Student: The target is a BRCT domain-containing protein from Xanthomonas, possibly just one domain of it, and the binder is a nanobody.

Target sequence: MELVYANAVPRKDRLIQVCFTGFSAADKEVLIALASESQLEVVTSVTKSLAFLCAGDNAGPAKISKARLQGVAVLTREQFEHLLSTGEVAA

Starting binder: QVQLQESGGGLVQAGSSLRLACAATGSIGFIARMGWYRQAPGKQRGMVAIIGLLGTGRYADSVKGRFTISRDNAKNTVYLQMNSLKPEDTATYYCHAISYGRGGGSLESYDYWGQGTQVTVSS

Predicted structure:
Amino acid sequence: MELVYANAVPRKDRLIQVCFTGFSAADKEVLIALASESQLEVVTSVTKSLAFLCAGDNAGPAKISKARLQGVAVLTREQFEHLLSTGEVAA
Amino acid sequence: QVQLQESGGGLVQAGSSLRLACAATGSIGFIARMGWYRQAPGKQRGMVAIIGLLGTGRYADSVKGRFTISRDNAKNTVYLQMNSLKPEDTATYYCHAISYGRGGGSLESYDYWGQGTQVTVSS
């Protein structure tokens, strides 16, 4: 058991933010539904509070670059679905 | 902060069934995984079964086909149905949960453990 708390006081009532980029409208709708079922907040930009960016095949370099500069993890759809299914973030 | 409370352990005969439950309370947040681990005296704590938010369970080989993990996300409760119990299943069973929060460049995890519930299977 390596971590119990990340910070001195974990933030209450704040949902984990995810942004989806580079997906078709149909695929994005599915991913948003999965995120909502998993109690994730979907945002449309790389915000200061964004936990991770889920990037599809058509993701533009601007959002990916901004995410990386801000230290935001970038996941593929497969990695996102793996996280929801198993609770693990694959490398 | 999350608290985990196990229930359902006990002393049973080989071949019997038990159902464990573990309820998560407190600052629930994003609990990505819940699961059950067990530890017999003199052994390391080992995974028994884990389950993500979408309900797909994963099992240790020694319990596959006999144990079933399930999760009620509305209640933040995980269950372990243990059928065809064997003396080798005797252990303290611990509930485990992983939550994720925002971190610099990666998701940060928080691990939570229950106090454990004893399962004893006699021959």

Where do they meet?

Tutor: On the target's helices around S38 and L84, the loop from G87 to V89, and a patch around F52. The binder's CDR1 loop brings F30 and R33, CDR2 brings L53 and L54, and CDR3 brings Y100, R102 and L107. Numbering is sequential along each chain, without an antibody scheme. All structures and binding changes here are computed, not measured.

Student: Let's call the best design so far the parent. What does the replacement S109K do in the binder's CDR3?

Tutor: It outperforms the starting design in silico and becomes the parent. Serine has no steady contact, whereas lysine just reaches the target's E88. A positive charge near that acidic side chain plausibly helps.

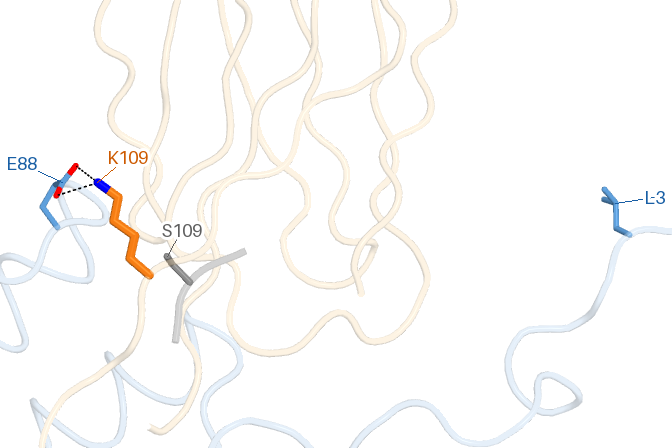
S109K near target L3 and E88, with the old side chain gray, the new one orange and target residues blue, as in all close-ups. Throughout, dashed lines are the polar contacts of just the one model drawn; only those that persist from model to model count as bonds in the text.

Student: What about L53S with G101S?

Tutor: This variant outperforms the parent by a wide margin in silico, and both replacements are kept. Leucine 53 rests against the target's S38 and makes a backbone hydrogen bond with L84. Serine preserves that and adds hydrogen bonds to S38 and the L84 backbone, while binder F30 gains contact with L84. S101 only grazes target I16, so position 53 looks more important, though the pair cannot prove it.

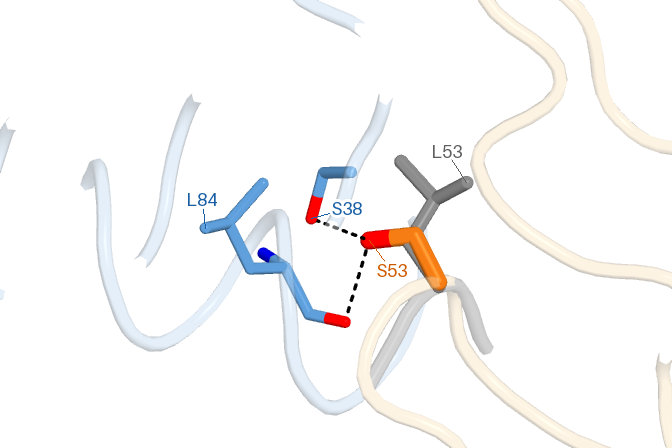
L53S with target S38 and L84.

Student: And S53V with Y100V?

Tutor: In silico it underperforms badly. Valine 53 has no hydroxyl, so the side-chain bonds to target S38 and L84 disappear. Tyrosine 100 lies against target L83 and V89 and bonds to the G87 backbone, whereas the shorter valine hardly reaches the target. Either loss could matter.

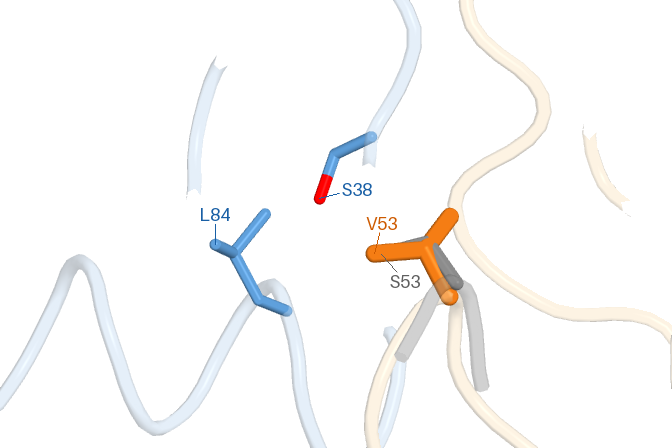
S53V with target S38 and L84.

Student: How do R102F and K109Q fare together?

Tutor: They greatly underperform in silico. In the parent, R102 hydrogen-bonds to the target backbone at K48, L50 and Q70, and K109 now forms a salt bridge with E88. Both replacements remove a positive charge, but no reliable binding arrangement emerges, so the new contacts are unknown.

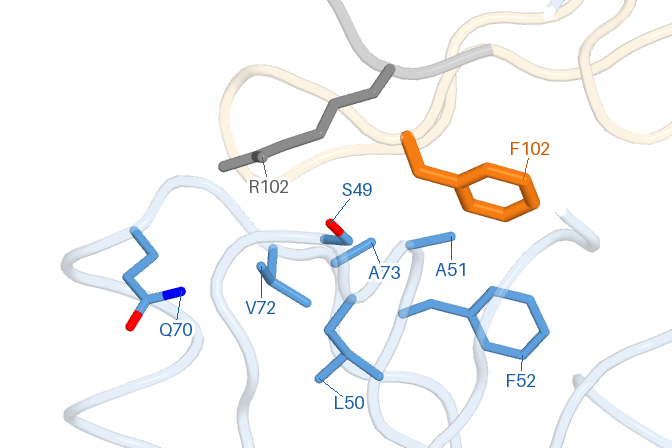
R102F near target L50, A51, F52 and Q70.

Student: What does F30Y do in CDR1?

Tutor: It underperforms sharply in silico. Phenylalanine nestles among the target's I16, S38, L40, L83 and L84. Tyrosine loses S38 and L84, the binder shifts, and its K109 salt bridge goes. This mostly hydrophobic pocket seems to accommodate an added hydroxyl poorly.

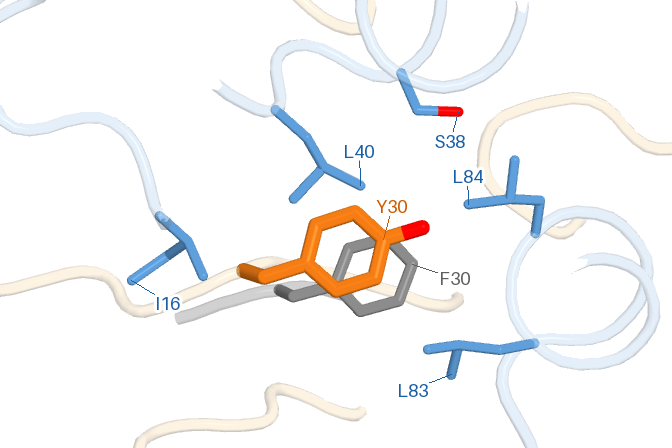
F30Y among target I16, S38, L40, L83 and L84.

Student: Suppose we combine S53H and R102S.

Tutor: The pair underperforms the parent by far in silico. Histidine bonds to the backbone of target S38 but gives up serine's side-chain bonds. Serine 102 bonds to the target backbone at A51 and A73, abandoning arginine's partners, and binder K109 loses its salt bridge. The new contacts apparently fail to compensate.

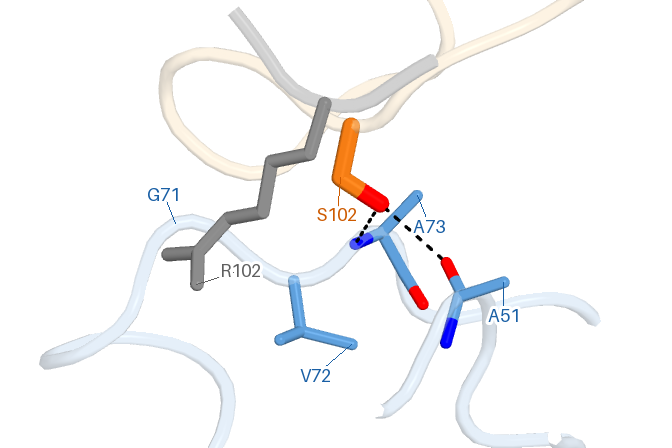
R102S near target A51, V72 and A73, with the old binder overlaid on the new pose.

Student: And F30Q alone?

Tutor: It underperforms heavily in silico. The model cannot place this variant with confidence, so its contacts are unknown. A flexible, polar amide is probably a poor substitute for a ring between the target's I16, L40 and L83.

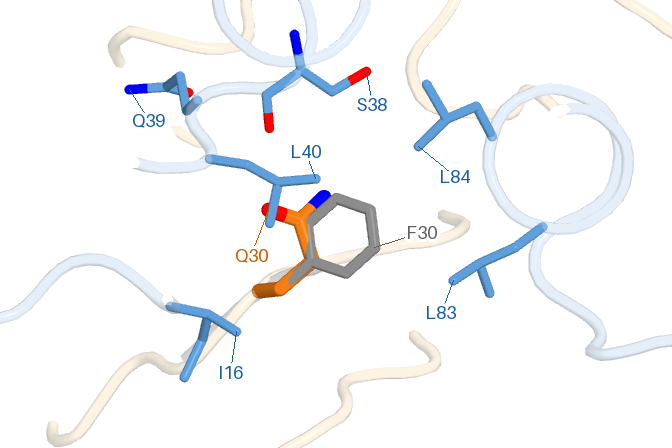
F30Q near target I16, L40, L83 and L84, with the variant overlaid on the parent's pose.

Student: What happens with S53L and K109S?

Tutor: They underperform by a large margin in silico. Leucine touches target S38 and L84 without hydrogen bonding, and serine 109 loses the bridge to E88. This is the starting binder plus G101S, so that replacement alone cannot account for the progress.

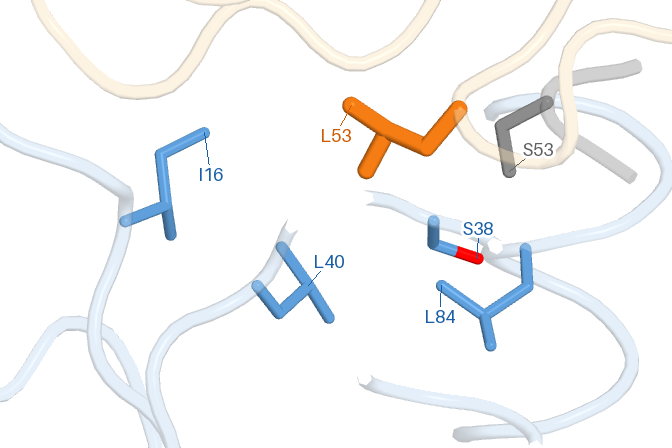
S53L near target I16, S38, L40 and L84.

Student: How about F30N with S53T?

Tutor: In silico, this variant severely underperforms. Threonine retains serine's contacts with target S38 and L84. Asparagine 30 keeps I16 and bonds to the Q39 backbone, but leaves L40, L83 and L84. The underfilled pocket is the likelier cause, although threonine is not tested alone.

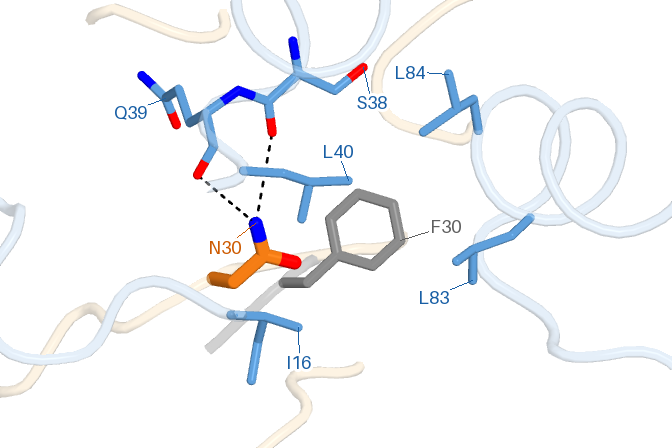
F30N near target I16, Q39, L40, L83 and L84.

Student: And I28V with K109S?

Tutor: That combination also underperforms greatly in silico. Neither side chain at 28 steadily touches the target. The binder docks differently, with serine 109 against target R11 and I16 instead of E88. Losing the salt bridge may be responsible, but an effect of valine on CDR1's shape remains possible.

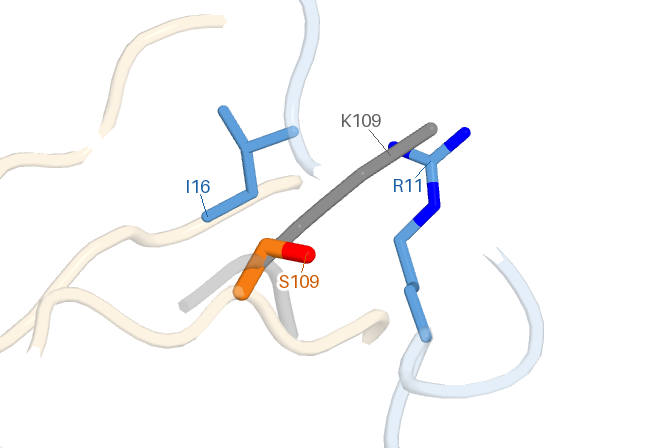
K109S with target R11 and I16, with the old binder overlaid on the new pose.

Student: What comes of G52R with S106Y?

Tutor: They underperform substantially in silico. Glycine 52 just skims target L84 and S85, while arginine presses against S85 and T86. Binder R33 loses its salt bridge to E88, and S53 its bond to S38. Position 106 stays peripheral, near target G71, so crowding at 52 is a reasonable suspicion.

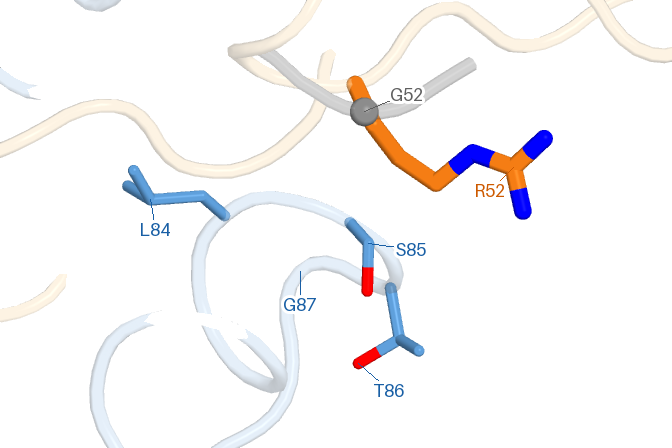
G52R beside target L84, S85, T86 and G87.

Student: What does S53H do by itself?

Tutor: Even alone, it underperforms badly in silico. Histidine again reaches the backbone of target S38 but loses serine's side-chain bonds. The binder shifts, pulling F30 off target L84 and framework residue N73 off E37 and Q39. Being polar is apparently insufficient here, and size seems to matter too.

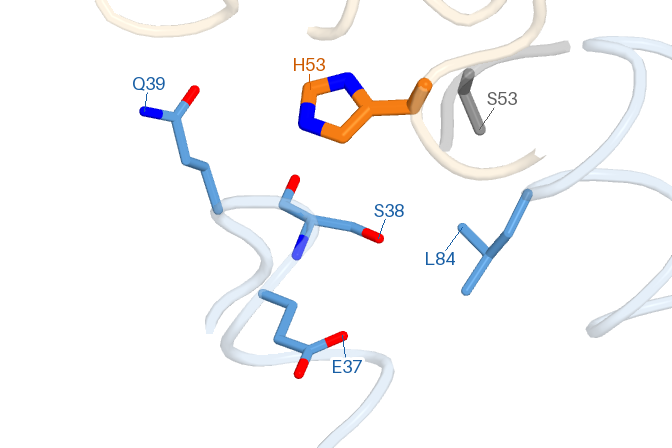
S53H near target E37, S38, Q39 and L84.

Student: How do R102K and L107V compare?

Tutor: Together they outperform the parent in silico, and both carry forward. Lysine keeps the bonds to the target backbone at L50 and Q70, while losing K48 and A51. Leucine 107 rests only on target F52, whereas valine also contacts A51 and A73 and makes a backbone hydrogen bond with G71. Binder Y100 gains F52 too. CDR3 seems to sit more snugly, but the credit cannot be divided.

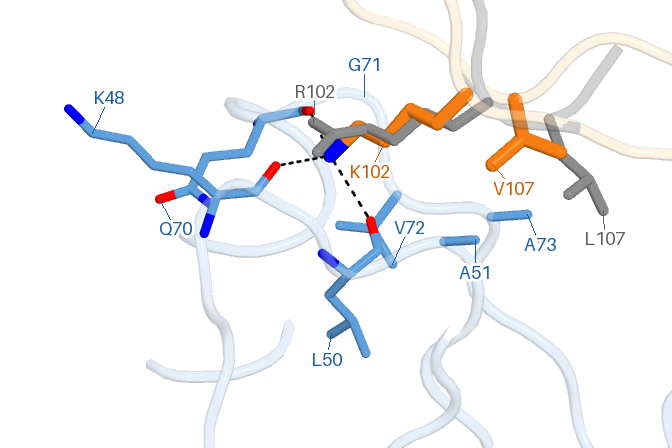
R102K and L107V near target L50, A51, Q70, G71 and A73.

Student: What about G29Y with I98H?

Tutor: This variant underperforms the new parent in silico. Both original residues scarcely touch the target. Tyrosine now lies against its R14 and I16, and histidine bonds to its G87 backbone. These added contacts do not explain the decline.

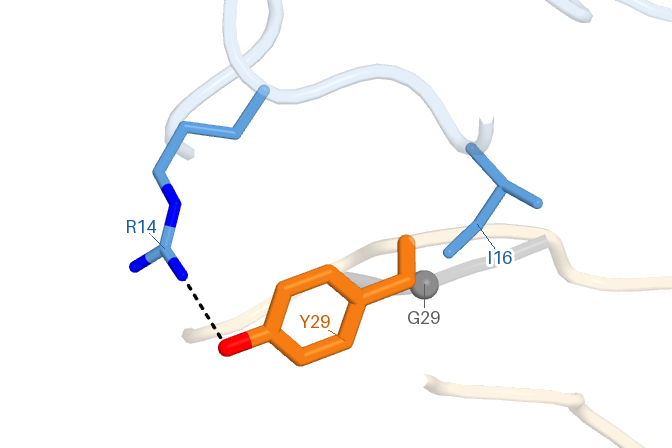
G29Y with target R14 and I16, with the old binder overlaid on the new pose.

Student: And V107E?

Tutor: It underperforms in silico. Glutamate still touches target F52 and A73, but loses A51 and the backbone bond to G71. A charged side chain probably suits this nonpolar patch less well than valine does.

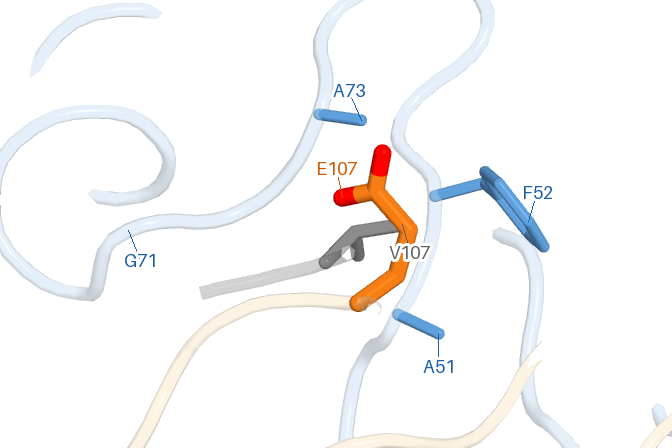
V107E near target A51, F52, G71 and A73.

Student: What is the result of I28Y with S53R?

Tutor: In silico it underperforms by a long way. Tyrosine 28, replacing a residue without steady contacts, merely brushes target R11 and R14. Arginine bonds to Q39 and the S38 backbone but gives up serine's side-chain bonds, and binder L54 leaves target E37. That fits a preference for a small residue at 53, without excluding a cost at 28.

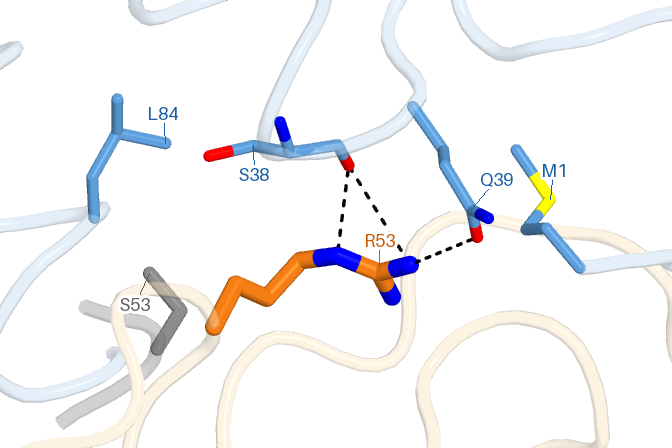
S53R near target M1, S38, Q39 and L84.

Student: And S53V with Y100N?

Tutor: The two underperform steeply in silico. Valine again lacks the hydroxyl for target S38 and L84. Asparagine keeps L83 and a bond to the G87 backbone, but loses tyrosine's contact with F52 and V89. Binder R33 also loses its salt bridge, so several causes are possible.

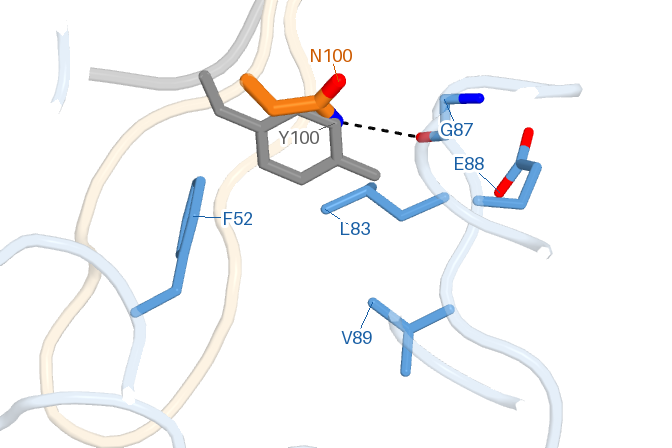
Y100N near target F52, L83, G87, E88 and V89.

Student: How do I98S and S106N fare?

Tutor: They perform about level with the parent in silico and are not kept. Serine 98 drops isoleucine's faint contact with target G87 and E88, and asparagine 106 skims G71 as serine does. Both positions seem peripheral enough to tolerate these replacements.

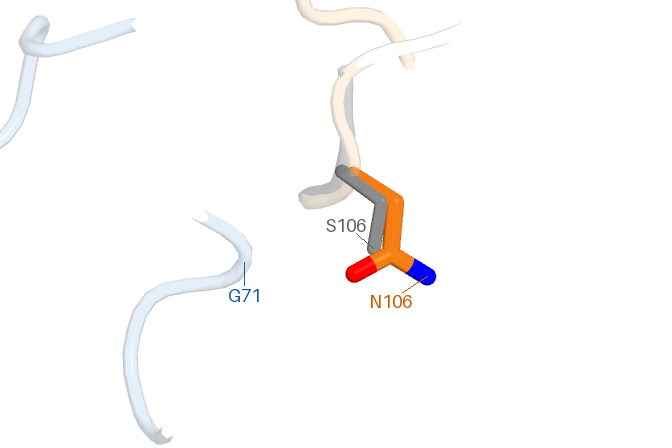
S106N beside target G71.

Student: What about I28W with R33Y?

Tutor: The variant underperforms strongly in silico. Tryptophan gains contact with target R14, L15 and I16. Tyrosine 33 leans on T86, but loses arginine's bond to that residue's backbone and its salt bridge with E88. The missing charge is a plausible cause, though tryptophan may contribute.

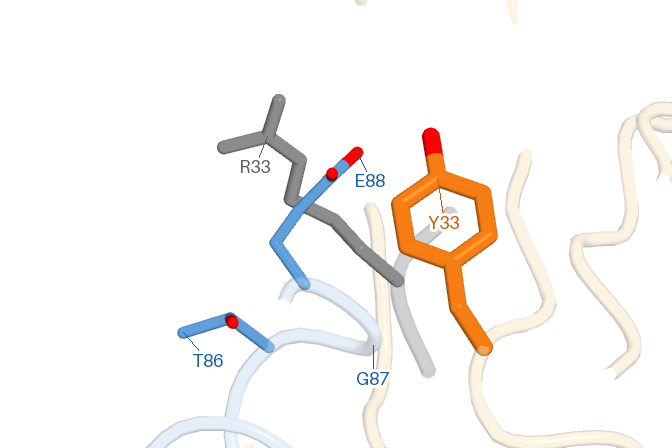
R33Y near target T86, G87 and E88.

Student: Which design is best overall?

Tutor: The one carrying L53S, G101S, R102K, L107V and S109K. It far outperforms the starting binder in silico, with a confidently predicted interface.

Its sequence: QVQLQESGGGLVQAGSSLRLACAATGSIGFIARMGWYRQAPGKQRGMVAIIGSLGTGRYADSVKGRFTISRDNAKNTVYLQMNSLKPEDTATYYCHAISYSKGGGSVEKYDYWGQGTQVTVSS

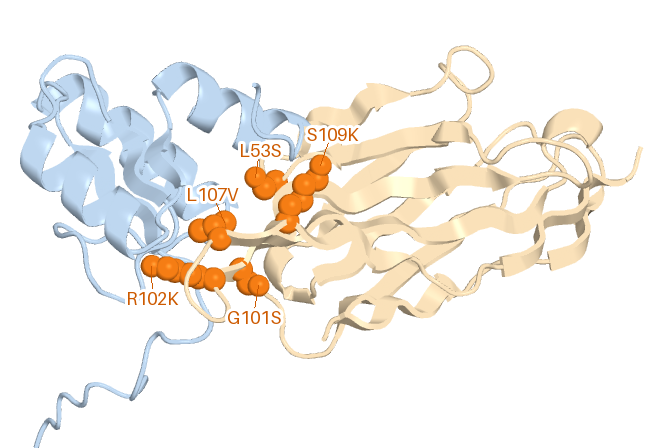
The whole final complex, with the target pale blue, the binder pale orange and side chains that differ from the start as orange spheres.

Student: So what does this target want from a binder?

Tutor: The predictions favor phenylalanine at binder position 30, filling the pocket of target I16, L40, L83 and L84, and serine at 53, small enough to hydrogen-bond with target S38 and the L84 backbone. Single replacements support those choices, as they do lysine at 109 near target E88 and compact, nonpolar valine at 107 against target A51, F52 and A73.

With less certainty, because the evidence comes from pairs, they favor arginine at 33 for target E88, tyrosine at 100 across target F52, L83 and V89, and a long, positive side chain at 102 for the target backbone at L50 and Q70. Binder L54 adds contact with target L34 and L84, but is never varied.

They disfavor polar groups at 30, bulk or a missing hydroxyl at 53, a negative charge at 107, losing the positive charges beside target E88, and probably bulk at 52. Extra contacts from large side chains at the rim bring no predicted gain in the pairs tried.